# Supplementary note: fitting a nanobody to the aromatic, charged helices of a tetratricopeptide repeat protein

## The target and the problem it poses

The target is a tetratricopeptide repeat protein from an Atribacteria bacterium; the sequence used may be one domain of it. Tetratricopeptide repeats are pairs of helices that stack side by side.

Target sequence: MKALDLATSSSSPPSGNTGIIIYLNTRIGYIYYEKKKYSQAIKYLEKAEVMSPHYLEAVYYLGLSYDKIGEKEKARKFLSRVIELAPQSEFAQEAEKKLKKFE

The site lies mostly on helices and mixes several kinds of chemistry. Tyrosines Y23, Y30, Y55, Y60 and Y61 offer flat rings with polar hydroxyls. R27 and E57 carry opposite charges. F91, V82 and A86 form a greasier area, while G16 and G19 leave the backbone exposed. A binder has to cover the rings and greasy patches without stranding a charge or a polar group where it finds no partner.

The binder is a nanobody, a single antibody domain that reaches its target with three loops, CDR1, CDR2 and CDR3. Its residues are numbered sequentially along the chain, not by an antibody scheme.

Starting binder: QVQLQESGGGLVQAGGSLRLSCTYSGQITIFEIVGWFRQAPGKERETVATISLSFGVTQYADAVKGRFTISRDNAKDTVYLEMNSLKPEDTAVYYCASGEGVPDFSFFINWGQGTQVTVSS

A model of the two together, with the target as the first chain:
């Protein structure tokens, strides 16, 4: 049984299974991002983002992936969320730099 | 492999404050989270607070919300736990740990040796 199948087969309290699904989809999306397969990265990172809009590891790489394929408005959407939710992070500073180039 | 060292524990009167420090070293990923845990005599170890190292996103146990603050200083490779309004029931050995995960699913692999916090009446 795959890790995602195991997580979705839990019976009573639902919260832990949701977390493993978010985590695994994020890590799979990250692997595709590192391989420069941005459309594939987006597929998995969006699954995680839909389930947890505030999980910034997924949101950040989703924004970066959209930037890489030229989808500037979607990139702006997700990078702005990183800036809003984690303004003191190095990743917010990087997001701000990228957004300035979108003028 | 991540190594962790706690410091800052001690004896304090109820209502007082302490700051714990956890210095980490080794290979850190962008997914790394650090947590503070505690174990009182005869009780199970419990999560106190967690923080993501990349984004600074925090989570707190209900028992400590509003009294404890977790923070990070990535320049010093250190995570802090500021403990205010301490109560005798906060008496425990406090552990720093690192791992990966998300709010509802986390696994902590590397553990410090612990630091004693004792809150007297």
């Amino acid at each position: 049984m795959k890790a995602l199948d195991l997580a979705t087969s839990s019976s009573s309290p639902p919260s832990g299974n949701t977390g493993i699904i978010i985590y695994l989809n994020t890590r799979i999306g990250y692997i595709y991002y590192e391989k420069k397969k941005y459309s594939q990265a987006i597929k998995y990172l969006e699954k995680a983002e839909v389930m947890s809009p505030h999980y910034l590891e997924a949101v950040y790489y989703l924004g970066l992936s959209y930037d890489k394929i030229g989808e500037k408005e979607k990139a702006r959407k997700f990078l702005s969320r990183v800036i809003e939710l984690a303004p003191q992070s190095e990743f917010a500073q990087e997001a701000e730099k990228k957004l300035k180039k979108f003028e | 492999q991540v190594q962790l060292q706690e410091s800052g524990g001690g004896l304090v009167q109820a209502g007082g404050s302490l700051r714990l420090s956890c210095t980490y070293s080794g290979q850190i990923t962008i997914f790394e989270i650090v947590g503070w845990f505690r174990q009182a005599p005869g009780k199970e170890r419990e999560t106190v607070a967690t923080i993501s190292l990349s984004f600074g996103v925090t989570q707190y146990a209900d028992a400590v919300k509003g009294r404890f603050t977790i923070s990070r200083d990535n320049a010093k490779d250190t995570v802090y736990l500021e403990m205010n309004s301490l109560k005798p029931e906060d008496t425990a050995v406090y552990y720093c740990a690192s791992g990966e995960g998300v709010p509802d699913f986390s696994f902590f692999i590397n553990w410090g040796q612990g630091t004693q916090v004792t809150v007297s009446s």

In the starting model, CDR1 and CDR2 cover the region from R27 to F91, and CDR3 lies along the helix that carries G19 and Y23. Everything reported here about structure and binding is computed; none of it has been measured in a laboratory. Each round changes the parent, the best design so far, and is judged against it.

## Round 1: F31->Q

F31 sits in CDR1 of the binder, where its ring lies against R27, Y30 and E57 of the target. The mutation replaces it with glutamine, which is polar and has no ring.

Per the computation, F31->Q appears to compromise binding severely, and the parent is kept. The variant has no reliably placed interface, so no replacement contacts can be read. A likely reason is the loss of the aromatic surface that covers Y30 and the neighboring side chains.

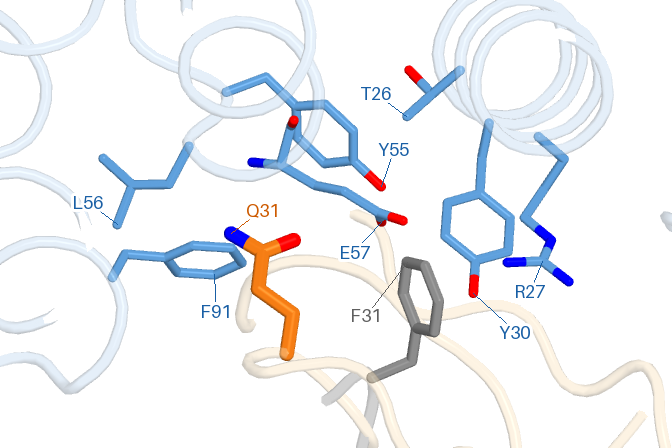
F31->Q in close-up, with the old side chain in gray, the new one in orange and target residues, including R27, Y30 and E57, in blue. Dashes in these pictures mark polar contacts in a single prediction; only those that persist from model to model count as bonds in the text.

## Round 2: E100->F/V102->Y

Both mutations fall in CDR3. E100 hydrogen-bonds to target Y23, rests against its ring and forms a salt bridge with R27. V102 touches G19, Y23 and Y55.

When E100->F/V102->Y is introduced into the parent, predicted binding to the target is weakened, and the parent is retained. The model does not settle on a dependable arrangement for the new side chains. Phenylalanine cannot form the salt bridge to R27, which may contribute, but the larger residue at 102 could matter as much.

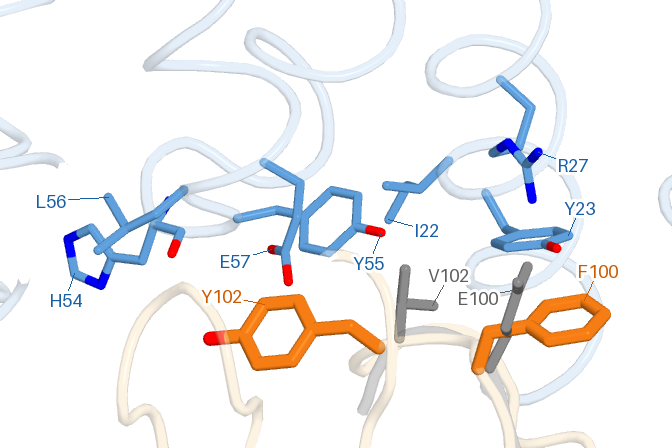
E100->F and V102->Y laid onto the earlier design's pose, near target residues Y23, R27 and Y55.

## Round 3: E100->Y/F105->S

E100 is again the residue paired with R27 and Y23. F105, further along CDR3, packs against G19, I20 and Y23. Here tyrosine replaces the acid and serine replaces the ring.

According to the prediction, E100->Y/F105->S makes the binder worse at holding the target; the parent stands. No trustworthy new contacts emerge. The pair removes a negative charge facing R27 and a large greasy surface facing I20, and either loss could plausibly hurt.

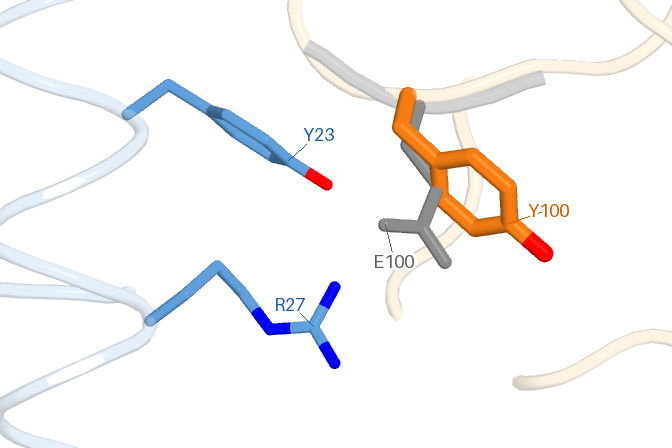
E100->Y laid onto the earlier design's pose, with target residues Y23 and R27.

## Round 4: S52->E/F107->Y

S52, in CDR2, only grazes target E57. F107, near the end of CDR3, packs on Y23. The mutations introduce a negative charge at 52 and a hydroxyl on the ring at 107.

Change: S52->E/F107->Y. Effect on the binder's predicted hold on the target: much looser. The parent carries on unchanged. The variant's interface is too uncertain to describe. One plausible problem is repulsion between the new glutamate and target E57, though the contribution of F107->Y cannot be separated.

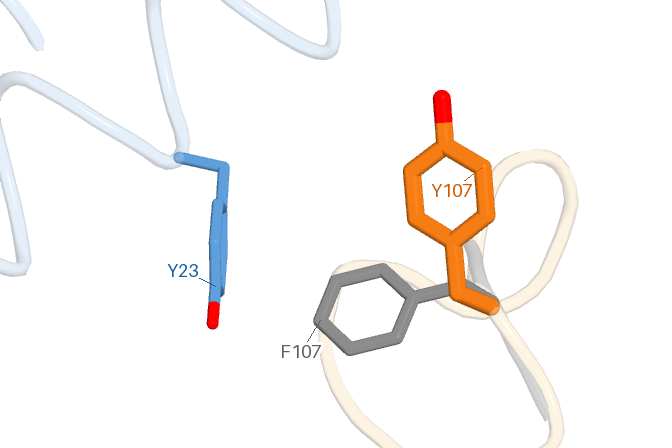
F107->Y laid onto the earlier design's pose, with target residue Y23.

## Round 5: V34->I/V102->S

V34 belongs to CDR1 and has no lasting contact with the target. V102 is the CDR3 residue that touches G19, Y23 and Y55. Isoleucine adds a little greasy bulk at 34; serine makes 102 smaller and polar.

Per the computation, V34->I/V102->S appears to boost binding by a large margin, so this double mutant becomes the parent. The pose shifts. The side chain of S102 hydrogen-bonds to the backbone of G19 and packs on I22, Y23 and Y55, while neighboring P103 now rests on Y55. The new hydrogen bond offers a reasonable explanation, but I34 still touches nothing steadily and its share is unknown.

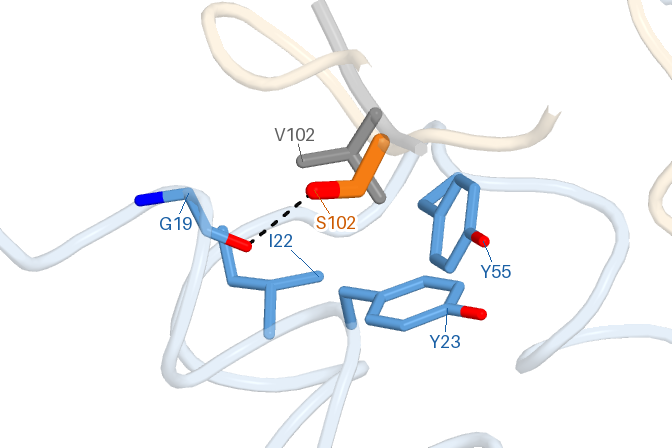
V102->S in close-up, with target residues G19, I22, Y23 and Y55.

## Round 6: E32->Q

E32 is a CDR1 residue without a steady target contact. Glutamine keeps nearly the same size but removes the negative charge.

When E32->Q is introduced into the parent, predicted binding to the target is left essentially unchanged, and the mutation is not carried forward. Q32 also makes no steady contact, although neighboring F31 picks up T26 of the target. The small effect fits a side chain that does not take part directly in the interface.

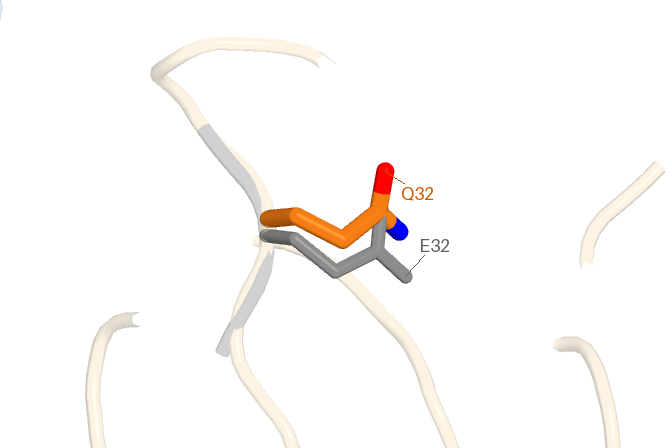
E32->Q in close-up, where no target residue is close enough to be drawn.

## Round 7: S54->E/F107->H

In CDR2, S54 packs on target F91; in CDR3, F107 packs on Y23. The mutations put a longer, negatively charged side chain at 54 and a more polar ring at 107.

According to the prediction, S54->E/F107->H makes the binder far worse at holding the target, and the parent remains the round 5 design. The variant's contacts cannot be assigned with confidence. A charge beside greasy F91 is a poor match and may explain part of the loss, but the histidine was never tested apart from it.

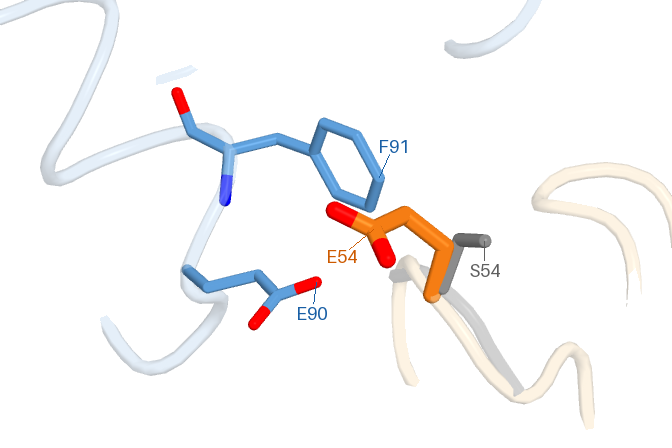
S54->E laid onto the earlier design's pose, with target residues E90 and F91.

## Round 8: S106->M

S106 lies in CDR3 between F105 and F107, yet makes no steady contact with the target itself. Methionine is longer and greasier.

Change: S106->M. Effect on the binder's predicted hold on the target: tighter. The mutation is accepted, and the parent now carries I34, S102 and M106. M106 gains no steady target contact either, so the contacts do not explain the improvement.

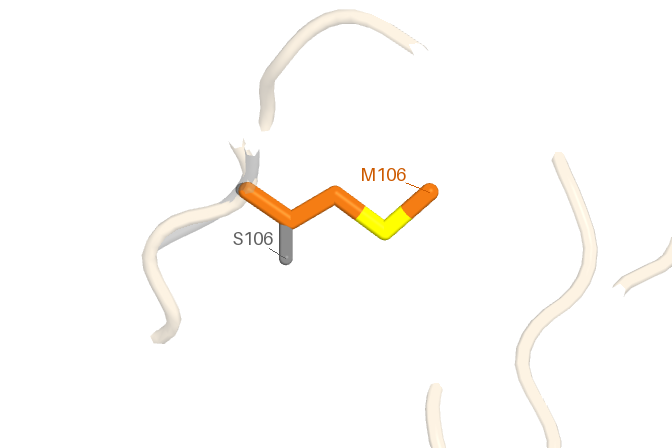
S106->M in close-up, where no target residue is close enough to be drawn.

## Round 9: F31->L/S102->E

F31 still covers R27, Y30 and E57. S102 holds the backbone of G19 through its side chain and packs on I22, Y23 and Y55. Leucine keeps position 31 greasy but removes the ring; glutamate makes 102 larger and negative.

Per the computation, F31->L/S102->E appears to compromise binding badly, leaving the parent in place. No firm new interface is modelled. The missing ring and the added bulk and charge are both plausible causes, and this pair cannot tell them apart.

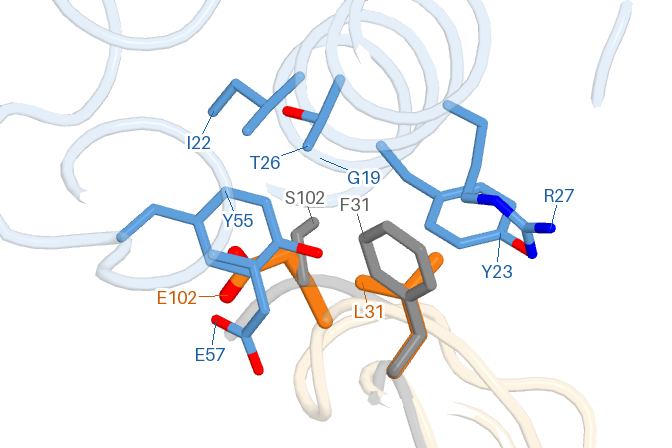
F31->L and S102->E laid onto the earlier design's pose, near target residues G19, Y23, R27 and E57.

## Round 10: S52->I/P103->I

S52 of the binder brushes E57, and P103 packs on Y55. Both become isoleucine, which is larger and greasier than serine and more flexible than proline.

When S52->I/P103->I is introduced into the parent, predicted binding to the target is greatly weakened; the parent is not replaced. The positions of the new side chains are unreliable. Greasy bulk near charged E57 may be unfavorable, but the loss of proline at 103 is an equally open possibility.

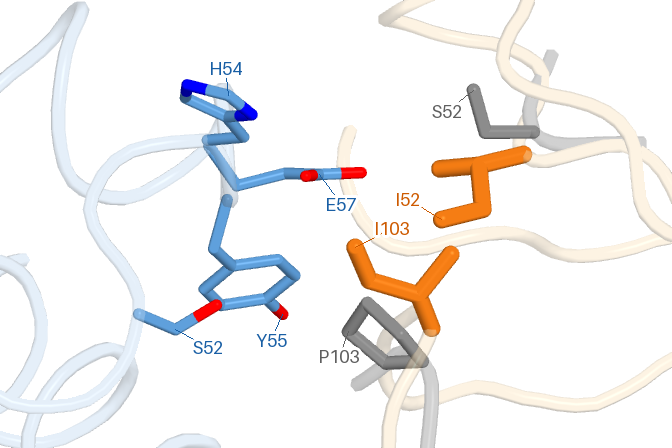
S52->I and P103->I laid onto the earlier design's pose, with target residues including H54, Y55 and E57.

## Round 11: E100->P/G101->D

E100 provides the salt bridge to R27 and the hydrogen bond to Y23. Beside it, the backbone of G101 hydrogen-bonds to Y55. The mutations put proline at 100 and a negatively charged side chain at 101.

According to the prediction, E100->P/G101->D makes the binder much worse at holding the target, so the parent is kept. The pose is different: P100 packs on Y23 and Y55, while D101 makes only marginal contact with Y55. Proline still offers surface to the tyrosines but has no charge for R27, a likely part of the cost.

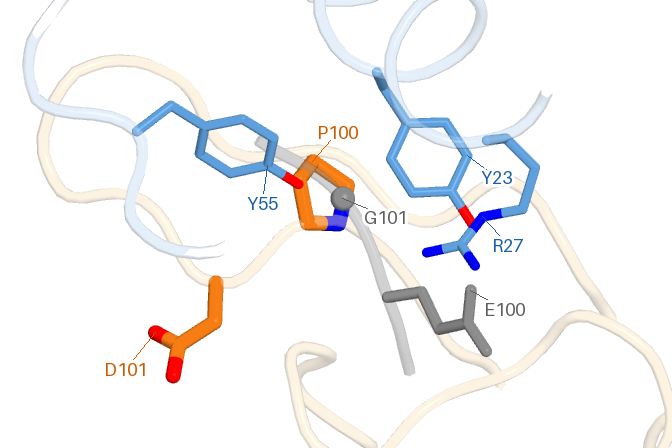
E100->P and G101->D in close-up, with target residues Y23, R27 and Y55.

## Round 12: F107->V

This single mutation shortens F107, the CDR3 residue whose ring packs on Y23, to valine.

Change: F107->V. Effect on the binder's predicted hold on the target: looser. The parent is unaltered. V107 no longer reaches Y23 and makes only a faint contact with L6 of the target. Valine is greasy too, so the probable loss is the size and aromatic surface of the ring.

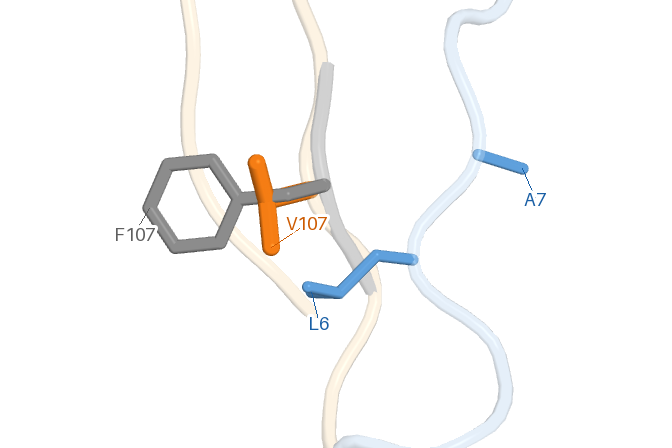
F107->V, with the old binder laid onto the new pose, near target residues L6 and A7.

## Round 13: S54->D/F55->Y

These CDR2 neighbors both face the greasier end of the site. S54 packs on F91, and F55 packs on L56, E57, Y60, V82, A86 and F91. Aspartate adds a charge at 54; tyrosine adds a hydroxyl at 55.

Per the computation, S54->D/F55->Y appears to compromise binding heavily, and the parent holds its place. The variant yields no dependable contacts. Both mutations add polarity next to greasy target residues, which may be the trouble, but their separate effects are unknown.

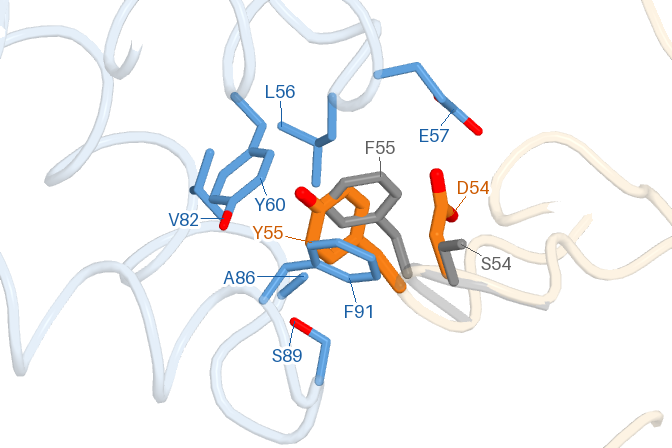
S54->D and F55->Y laid onto the earlier design's pose, with target residues including Y60, V82, A86 and F91.

## Round 14: F105->I

F105 packs on G19, I20 and Y23 from CDR3. Isoleucine remains greasy but is smaller and has no ring.

When F105->I is introduced into the parent, predicted binding to the target is weakened by a wide margin, and the mutation is dropped. No reliable placement is available for I105. Since greasiness is retained, the missing size and aromatic face are the likelier reasons.

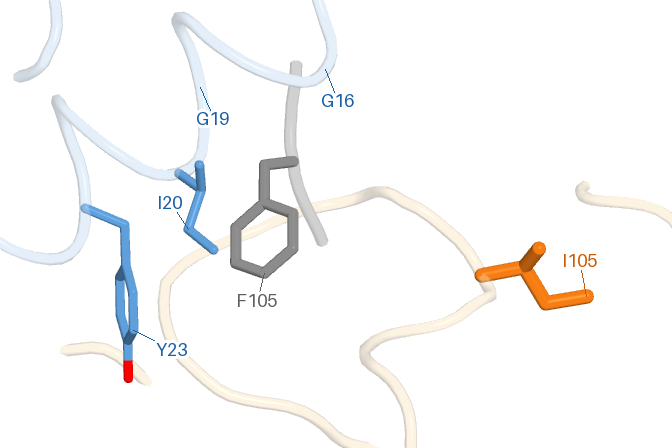
F105->I laid onto the earlier design's pose, with target residues G16, G19, I20 and Y23.

## Round 15: E100->Y/P103->Y

The parent has E100 paired with R27 and Y23, and P103 resting on Y55. Both residues become tyrosine.

According to the prediction, E100->Y/P103->Y makes the binder far worse at holding the target; the parent survives. The pose shifts. Y100 still packs on Y23 but loses the salt bridge, and Y103 packs on H54 instead of Y55. F31 gains Y61, and D104 contacts and hydrogen-bonds to the target's own S52. Meanwhile I30 loses Y61, and F55 loses Y60 and V82. The new contacts apparently do not repay the lost charge pairing and greasy packing.

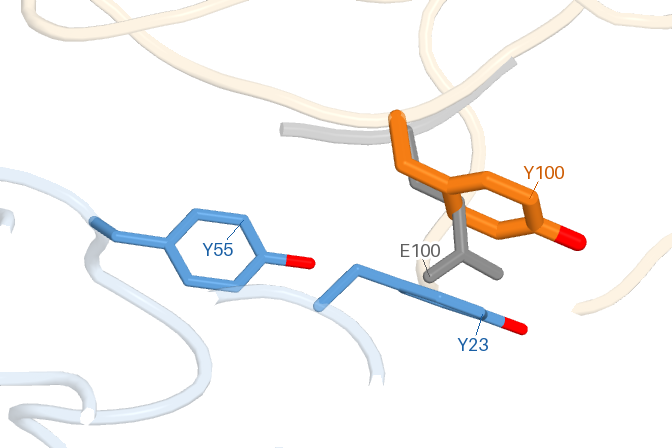
E100->Y, with the old binder laid onto the new pose, near target residues Y23 and Y55.

## Round 16: I34->V/F107->P

I34 has no steady target contact, whereas F107 packs on Y23. The pair restores the original valine at 34 and puts proline at 107.

Change: I34->V/F107->P. Effect on the binder's predicted hold on the target: looser. The parent continues. V34 stays out of contact, and P107 makes no steady contact. I30 gains Y30 but loses F91, while F31 gains Y23. Losing the ring at 107 is a likely contributor, though the change at 34 may add to it.

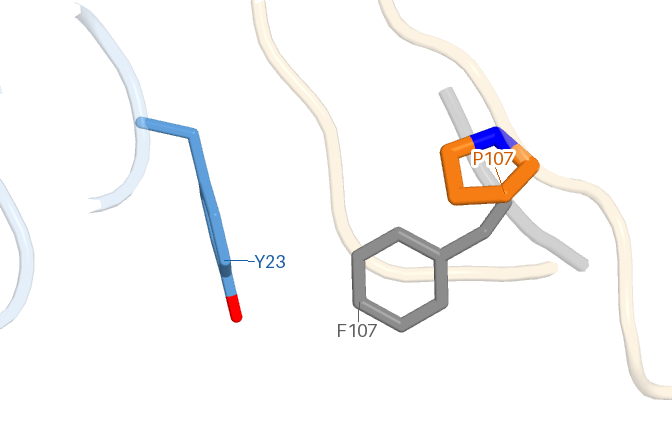
F107->P in close-up, with target residue Y23.

## Round 17: F31->R/G101->D

F31 packs on R27, Y30 and E57, and the backbone of G101 hydrogen-bonds to Y55. Arginine brings a positive charge to 31; aspartate brings a negative one to 101.

Per the computation, F31->R/G101->D appears to compromise binding strongly, so the parent is retained. The modelled interface is too uncertain for new contacts to be named. Arginine could in principle pair with E57, but it also sits near R27 and lacks the ring. Which mutation does more harm remains unresolved.

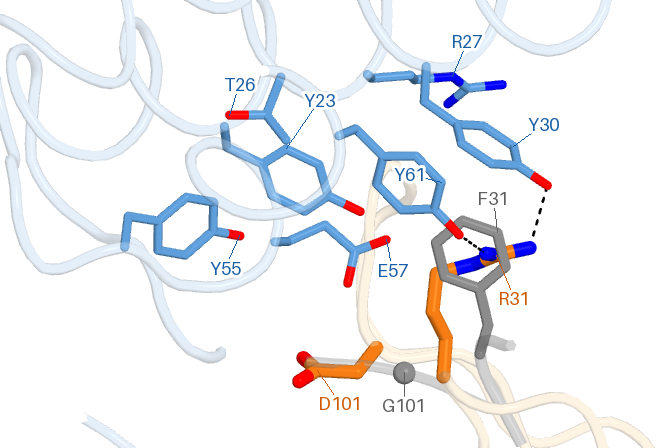
F31->R and G101->D in close-up, with target residues including R27, Y30, Y55 and E57.

## Round 18: I30->E

I30, in CDR1, packs on Y61 and F91. Glutamate replaces this greasy side chain with a negatively charged one.

When I30->E is introduced into the parent, predicted binding to the target is drastically weakened, and the parent is unchanged. No dependable contacts can be assigned to E30. A charge placed against F91 and the ring of Y61, with no evident positive partner, is the probable reason.

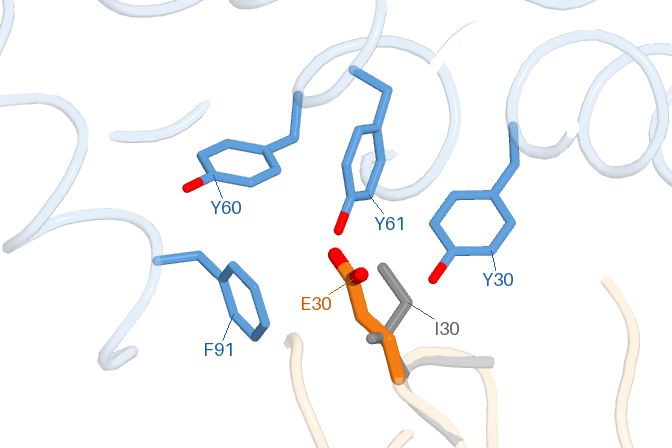
I30->E laid onto the earlier design's pose, with target residues Y30, Y60, Y61 and F91.

## The final design

The best design overall is the parent established in round 8. It differs from the starting binder by V34->I, V102->S and S106->M, and is predicted to bind far better. Its modelled interface is confident.

Final binder: QVQLQESGGGLVQAGGSLRLSCTYSGQITIFEIIGWFRQAPGKERETVATISLSFGVTQYADAVKGRFTISRDNAKDTVYLEMNSLKPEDTAVYYCASGEGSPDFMFFINWGQGTQVTVSS

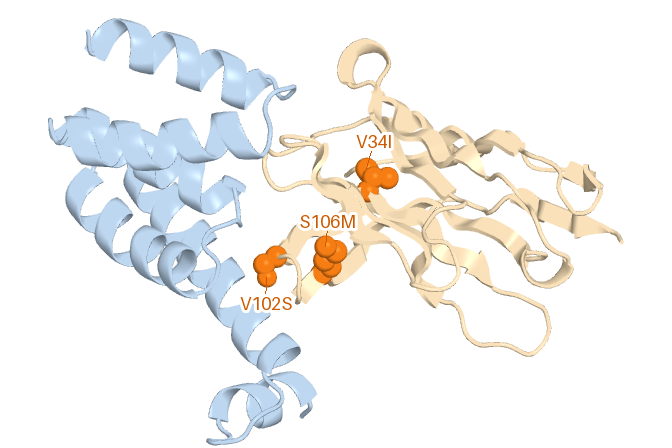
The whole final complex, with the target in pale blue, the binder in pale orange and the side chains that differ from the start as orange spheres.

## What this target wants from a binder

The predictions favor large aromatic residues at several binder positions. F31 covers R27, Y30 and E57, and F105 covers G19, I20 and Y23; single mutations to glutamine and isoleucine, respectively, are each predicted to be very costly. F107 against Y23 also matters, with valine alone giving a plain predicted loss. F55 makes the broadest greasy contact, around V82, A86 and F91, but its only mutation came with another, so its preference for phenylalanine over tyrosine is less certain.

Position 30 favors a greasy side chain against Y61 and F91, and glutamate there is strongly disfavored. At 54, small serine is the safer choice beside F91: both acidic replacements accompany large predicted losses, though always with a second mutation. Position 52, close to E57, likewise shows no benefit from glutamate or isoleucine, again only in pairs.

At position 100, the predictions favor an acid that can pair with R27 and hydrogen-bond to Y23. Phenylalanine, tyrosine and proline all accompany losses, but never alone. Position 102 appears to suit a small polar residue that can reach the backbone of G19; serine arrives with the large predicted gain, shared with V34->I, while tyrosine and glutamate appear only in losing pairs. G101 and P103, both near Y55, are best left alone on present evidence, which also comes only from pairs.

Residues outside the direct contacts deserve separate thought. E32 tolerates loss of its charge, whereas S106->M is predicted to help for reasons the contacts do not reveal. Overall, the predictions favor keeping the aromatic and greasy contacts, matching R27 with a negative charge, and avoiding new charges beside F91 or Y61.